# Binding an anti-sigma factor antagonist from Spongiactinospora

A protein surface that mixes oily side chains with polar and charged groups poses a double problem. A partner gains by covering the oily parts, but it must also compensate each polar group that it cuts off from water. Here the surface belonged to an anti-sigma factor antagonist from Spongiactinospora, possibly a single domain of it, and the partner was a helical minibinder of 78 residues.

Target sequence: MDDDTLTIATATRHGVLVVRPAGRLVWNTAGIWHSWLETLPQDRLDGPVLIDLAELAFLDATGVSCLINAHRHLRRPGAAVAFARPGARVTRWLQVTGLLALLPVFDTTEAALRSLLRPMVTP

Starting binder: MDLFELIEKFESDDDFTKEDFKEFLKEAKKFFKRRGLERQFRVFAGFFENVDEDSKFFNKAKRALIGIVDFFVRSLSR

Structure prediction before any mutation:
């Protein structure tokens, strides 16, 4: 039996909560992700969130659902959510599923941060 | 029952039956096919092939699939 593992690190950069899952986000590690999301302090949810995928090695369909769920639950008026730095396997998964076109995914943390910190422009 | 109603039924604490899930798959396939996304749906749905319906994995995969489809429905129906 394989030891699928998932760890989640957090940091704050420029008022953005940076969340970095590492390892495999799959059916048997999804509970770790859900538990993290449920225990996230409300004061850490005041601003935008960046989910940094650089250390995420693999997803299955459950893992994709976990990312979608986080996107839905962490968004608030005035506080967007973005993803950054998917590796080749994760990028391919997002491409073939069509999610790359629907989720705000960036190649670098800098691009993601710039998007999240962009002032709203009224037309 | 349309796809949105089936998703709402699943998200409530109501009786989401095996028949409801089969209808969900049928309606979800129509939704994706109508938008040229049938191949994407097959990737998601492929996780159900040869999965024991009584396993813990099946229940998690079912929830995951419904969540993914719900996301597409909300994103593409605005």
């Amino acid at each position: 039996m394989d030891d699928d593992t998932l760890t989640i690190a957090t940091a704050t950069r420029h008022g953005v909560l940076v969340v970095r899952p590492a390892g495999r986000l799959v059916w048997n590690t999804a509970g770790i992700w859900h538990s993290w999301l449920e225990t996230l302090p409300q004061d850490r949810l005041d601003g935008p969130v960046l989910i940094d995928l650089a250390e995420l090695a693999f997803l299955d369909a459950t893992g994709v659902s976990c990312l979608i769920n986080a996107h839905r639950h962490l968004r608030r008026p005035g506080a967007a959510v973005a993803f950054a730095r998917p590796g080749a396997r994760v990028t391919r998964w997002l491409q073939v599923t069509g999610l790359l076109a629907l989720l705000p995914v960036f190649d670098t943390t800098e691009a993601a941060l710039r998007s999240l910190l962009r002032p709203m422009v009224t037309p | 029952m349309d796809l949105f109603e089936l998703i709402e039924k699943f998200e409530s604490d109501d009786d989401f039956t095996k028949e409801d899930f089969k209808e969900f798959l049928k309606e979800a396939k129509k939704f994706f096919k109508r938008r040229g996304l049938e191949r994407q749906f097959r990737v998601f749905a492929g996780f159900f092939e040869n999965v024991d319906e009584d396993s813990k994995f099946f229940n998690k995969a079912k929830r995951a699939l419904i969540g993914i489809v719900d996301f597409f429905v909300r994103s593409l129906s605005r």

Every structure was predicted, and every statement about binding was inferred from those predictions without measurement. Each step made substitutions in the baseline, the best binder so far, and was compared with it. The starting design had no reliable placement on the target.

## The binder's third and fourth helices

Step 1 changed phenylalanine 44 to serine, lysine 60 to asparagine, alanine 64 to glutamine and leucine 76 to methionine. Once this variant was adopted, the binder was predicted to hold the target more loosely. Serine removed a large nonpolar surface from helix 3, but neither design docked reliably, so no contact explained the loss. The baseline stayed.

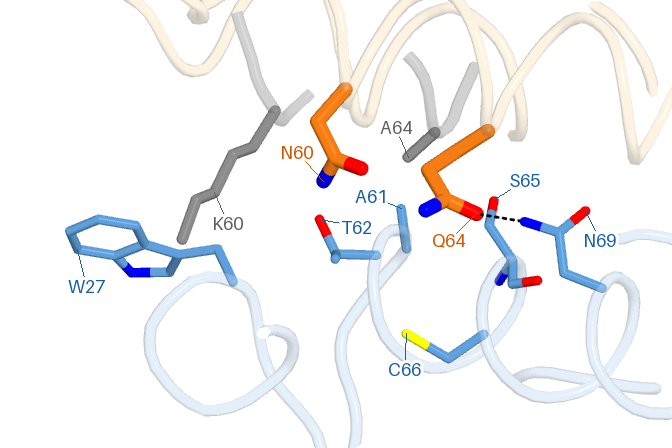
Alanine 64 to glutamine and lysine 60 to asparagine near target Trp27, Thr62 and Ser65, with old side chains gray, new ones orange and target residues blue. The close-ups each come from a single predicted structure, whose polar contacts are dashed; the description keeps to bonds found in a majority of the models.

Step 2 changed glutamine 40 to methionine and isoleucine 68 to lysine. With these, the binder was expected to bind less avidly, and they were dropped. Charged lysine is a poor stand-in for a hydrocarbon side chain, though the placement was too uncertain to confirm that as the cause.

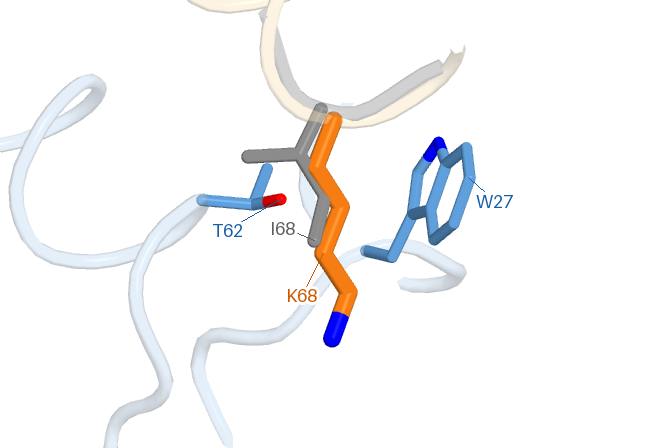
Isoleucine 68 to lysine, with target Trp27 and Thr62 and the old binder laid onto the new pose.

Step 3 changed phenylalanine 57 to glutamate and leucine 65 to isoleucine. Introducing them left the predicted affinity about the same. Contacts could now be described: binder Glu57 lay against target Trp27, and binder Ile65 grazed target Ala61. Neither was carried forward.

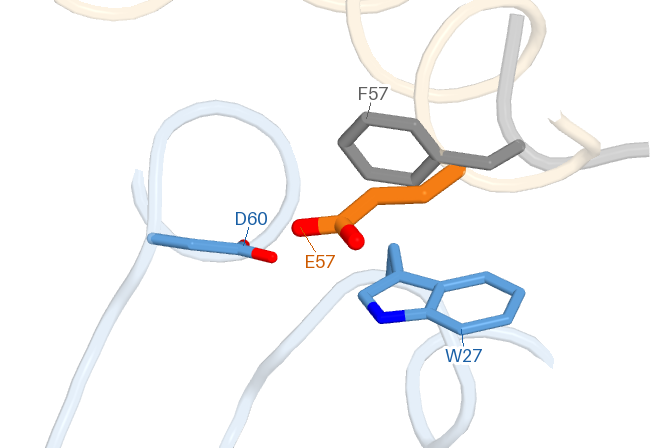
Phenylalanine 57 to glutamate, with target Trp27 and Asp60.

Step 4 changed phenylalanine 47 to asparagine and alanine 64 to serine. In summary, the modelled change was neutral. Both positions became more polar, the binder still lacked a clear placement, and the baseline stood.

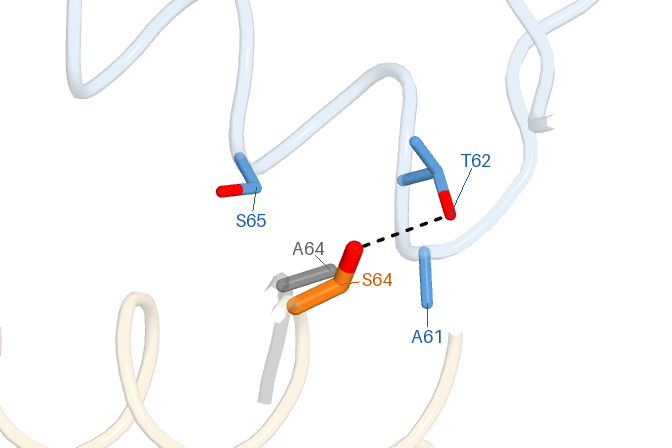
Alanine 64 to serine, with target Ala61, Thr62 and Ser65.

Step 5 changed glutamate 11 to proline and phenylalanine 44 to glutamate. Predicted binding got worse, and the pair was discarded. Proline could have disrupted helix 1, while glutamate replaced an aromatic ring with a charge. No dependable structure distinguished these explanations.

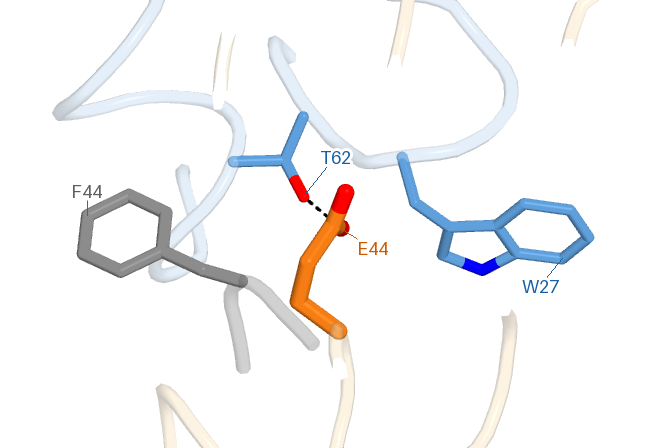
Phenylalanine 44 to glutamate, with target Trp27 and Thr62 and the old binder superposed on the new pose.

## Along the C-terminal helix

Step 6 changed phenylalanine 44 to glycine, glycine 67 to aspartate, phenylalanine 71 to valine and leucine 76 to methionine. Once these were introduced, the computed interaction weakened, so none was kept. Contacts remained unresolved, but every variant lacking binder Phe44 had now fared worse, always with other substitutions present.

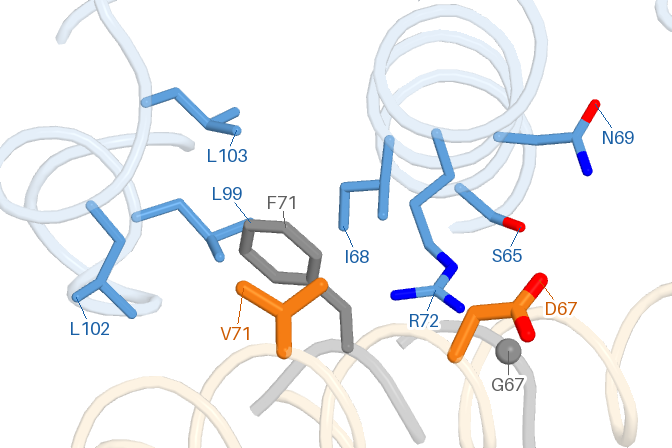
Phenylalanine 71 to valine and glycine 67 to aspartate, with target Ser65, Ile68, Leu99 and Leu102.

Step 7 changed alanine 64 to glycine and glycine 67 to valine. This variant was predicted to bind much as before. Removing bulk at one position and adding it a helical turn later did not settle the binder on the target, and the baseline remained.

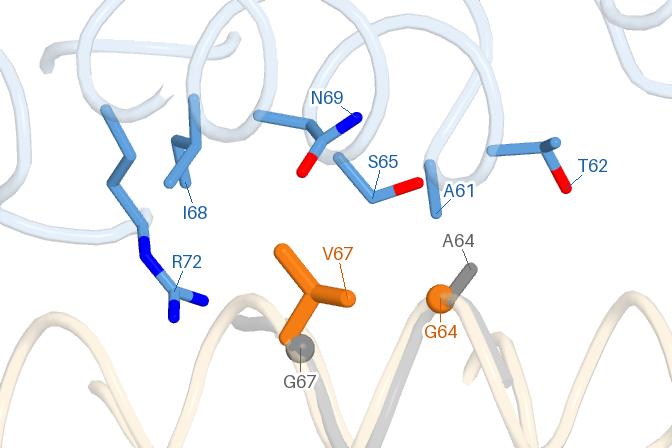
Glycine 67 to valine and alanine 64 to glycine, with target Ala61, Thr62, Ser65 and Ile68.

Step 8 changed aspartate 70 to glutamate and arginine 78 to isoleucine. With these, the binder was expected to bind about as avidly. One lengthened an acidic side chain and the other removed a terminal charge, but the placement stayed uncertain and neither was retained.

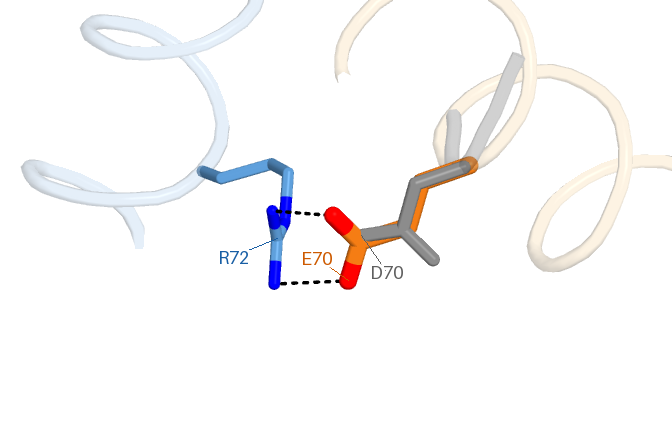
Aspartate 70 to glutamate, with target Arg72.

Step 9 changed alanine 45 to arginine and phenylalanine 71 to isoleucine. Introducing them decreased the predicted affinity, and they were dropped. Isoleucine preserved oiliness without the ring's broad face, although the added arginine could equally have been responsible. There were no reliable contacts to consult.

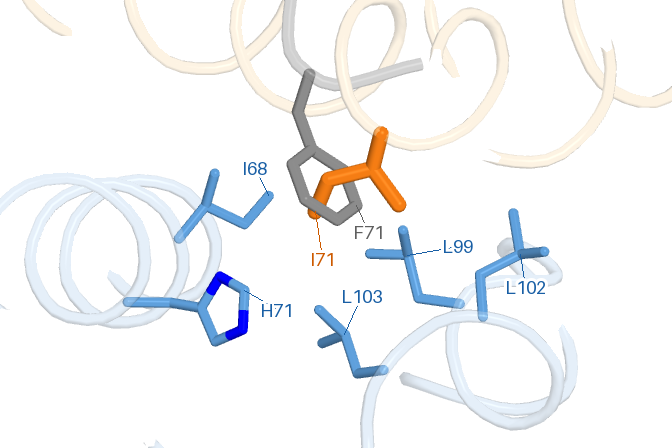
Phenylalanine 71 to isoleucine, with target Ile68, His71, Leu99 and Leu102.

Step 10 changed phenylalanine 71 to leucine and arginine 74 to histidine. The computed result was a setback, again without a trustworthy placement. Valine, isoleucine and leucine at binder position 71 had each accompanied a loss, hinting that nonpolar character alone was insufficient. The baseline held.

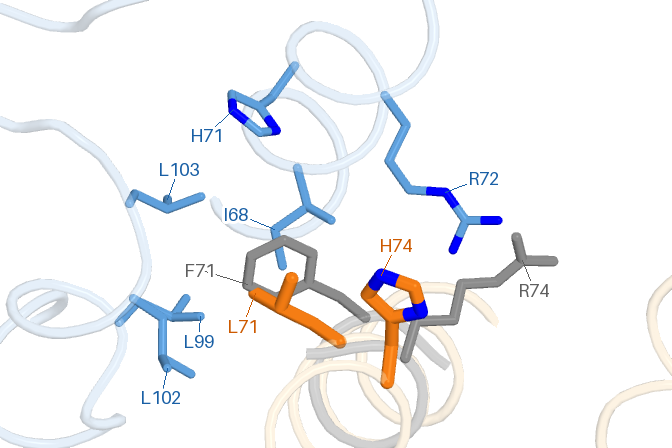
Phenylalanine 71 to leucine and arginine 74 to histidine, with target Ile68, His71, Arg72 and Leu102.

Step 11 changed phenylalanine 47 to glutamate, phenylalanine 71 to histidine, phenylalanine 72 to tyrosine and leucine 76 to methionine. Modelled binding got worse, and the set was discarded. Histidine kept a ring at position 71, but a smaller, polar one. Together with the other replacements, this suggested that nonpolar aromatic surface mattered, though the docking remained too doubtful to show it.

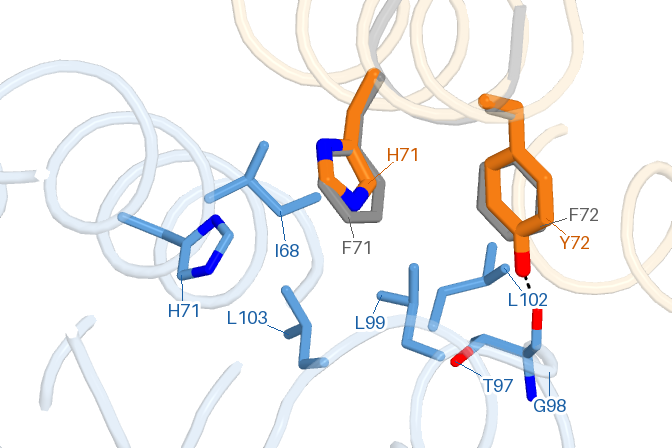
Phenylalanine 71 to histidine and phenylalanine 72 to tyrosine, with target His71, Leu99, Leu102 and Leu103.

## Opposite the target's Asp60 to Ile68 stretch

Step 12 changed phenylalanine 57 to glutamate, alanine 61 to asparagine, alanine 64 to glycine and glycine 67 to valine. Once these were introduced, the predicted interaction strengthened greatly, and this variant became the baseline.

The previously unplaced binder now had defined contacts. Its Asn61 nestled against target Asp60 and Ala61, hydrogen bonding to Asp60, Thr62 and the backbone of Ala61 and Thr62. An amide can both donate and accept hydrogen bonds, which suited this polar junction of loop and helix. Binder Gly64 just brushed target Ala61, Thr62 and Ser65. Binder Val67 rested on target Ser65 and Ile68, and binder Glu57 on target Trp27.

Only Asn61 was new, since the others had appeared in the neutral steps 3 and 7. It was therefore a plausible driver, but it was never tested alone and may have needed its companions.

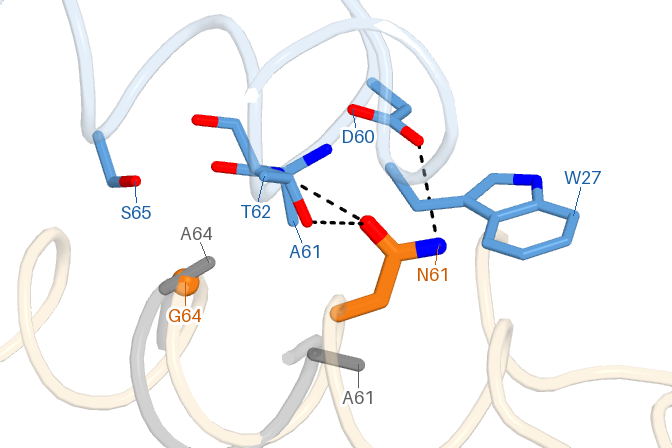
Alanine 61 to asparagine and alanine 64 to glycine, with target Asp60, Ala61, Thr62 and Ser65.

Step 13 changed glycine 64 to alanine and valine 67 to isoleucine. This variant was predicted to bind more loosely and was not kept. Binder Ala64 pressed on target Ala61 and Thr62, which glycine had only skimmed. Binder Ile67 kept target Ser65 but traded Ile68 for Asn69. Meanwhile, binder Asn61 lost its packing and hydrogen bond with target Asp60, and its bond to the Ala61 backbone. The extra bulk at one or both positions probably nudged the helix out of its hydrogen-bonding geometry.

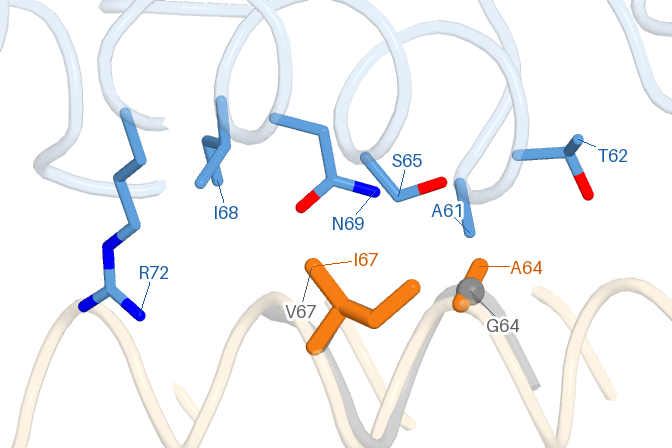
Valine 67 to isoleucine and glycine 64 to alanine, with target Ala61, Thr62, Ser65, Ile68 and Asn69.

## The flanks of the interface

Step 14 changed isoleucine 66 to valine and serine 75 to arginine. With these, the binder was expected to bind much as before. Neither residue at position 66 touched the target consistently. Binder Ser75 had lain against target Leu102, whereas arginine hydrogen bonded to target His71. The exchange apparently offered no net benefit, and the baseline stayed.

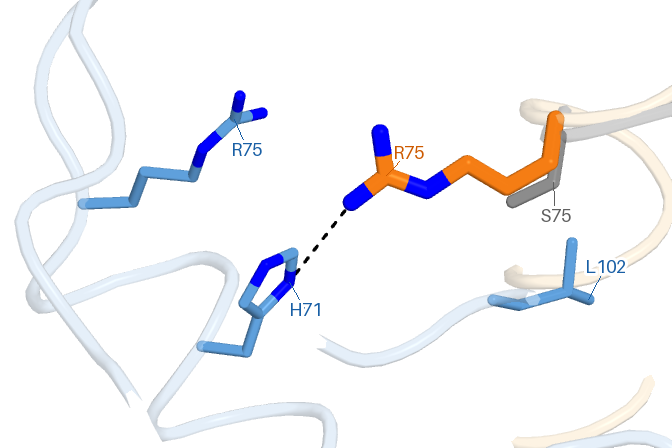
Binder serine 75 to arginine, with the target's His71, Arg75 and Leu102.

Step 15 changed phenylalanine 48 to leucine and lysine 60 to serine. Introducing them increased the predicted affinity, and both entered the baseline. Binder Ser60 preserved lysine's contact with target Trp27 and its backbone hydrogen bond to target Thr62, and added a side-chain bond to that threonine. A short hydroxyl-bearing side chain seemed well suited to so close a partner.

Binder Asn61 also gained a backbone bond to target Thr62, and binder Phe47 met target Phe58. Binder Val43 gained target Trp93 while losing Val96. Position 48 had no lasting target contact before or after, but leucine could have altered the binder's own packing, so serine could not take sole credit.

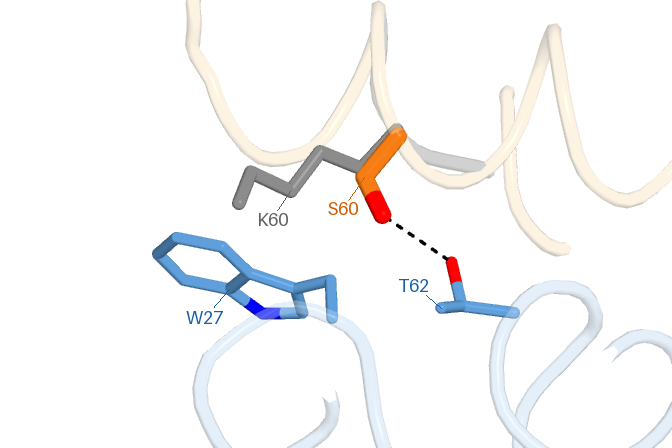
Lysine 60 to serine, with target Trp27 and Thr62.

Step 16 changed valine 43 to alanine, lysine 56 to leucine, serine 60 to asparagine and aspartate 70 to serine. The computed change was neutral, and the baseline was retained. Binder Ala43 kept target Trp93 but lost Thr97, and binder Leu56 lay on target Trp27 as lysine had. Binder Asn60 exchanged the side-chain bond to target Thr62 for one to the Trp27 backbone. Binder Ser70 only grazed target Arg72, giving up aspartate's salt bridge. Either these contacts mattered little or gains and losses cancelled.

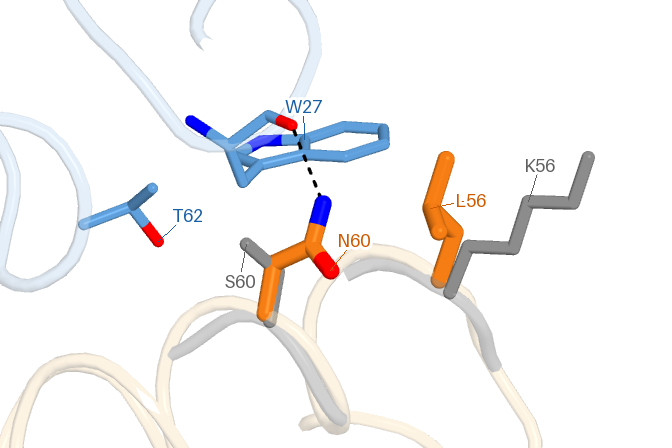
Serine 60 to asparagine and lysine 56 to leucine, with target Trp27 and Thr62.

## The interface as a whole

The best design came from step 15 and included the substitutions of step 12. It had a confidently modelled interface and was predicted to bind far better than the start.

Final binder: MDLFELIEKFESDDDFTKEDFKEFLKEAKKFFKRRGLERQFRVFAGFLENVDEDSKEFNSNKRGLIVIVDFFVRSLSR

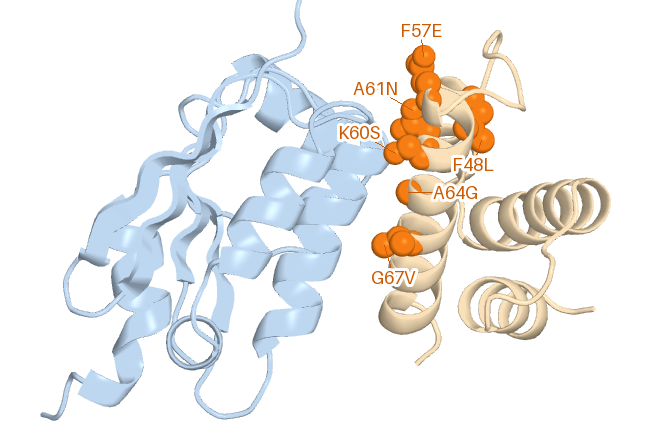
The whole final complex, with the target pale blue, the binder pale orange and side chains that differ from the start as orange spheres.

The predictions favored a polar anchor beside a broad nonpolar face. The anchor was binder Asn61, bonded to the target's Asp60 to Thr62 segment, with a small hydrogen-bonding neighbor, serine or perhaps asparagine, at position 60. Glycine at 64 and valine at 67 appeared to allow the necessary close approach.

On the nonpolar face, binder Phe44 covered target Trp93, Thr97 and Leu99, while binder Phe47 reached target Phe58, Ala61 and Trp93. Binder Ile68 met target Ala61, Val64 and Ile68. Binder Phe71 spanned target Ile68, His71, Arg72, Leu99, Leu102 and Leu103, with binder Phe72 sharing Leu99 and Leu102. These contacts offered a likely rationale for the earlier losses, although no substitution was tested singly.

The predictions argued against shrinking the rings at binder positions 44 and 71, placing charge on the nonpolar face, or enlarging 64 and 67 together. They were more tolerant at positions 43, 56, 66, 70 and 75, and did not appear to require the salt bridge to target Arg72.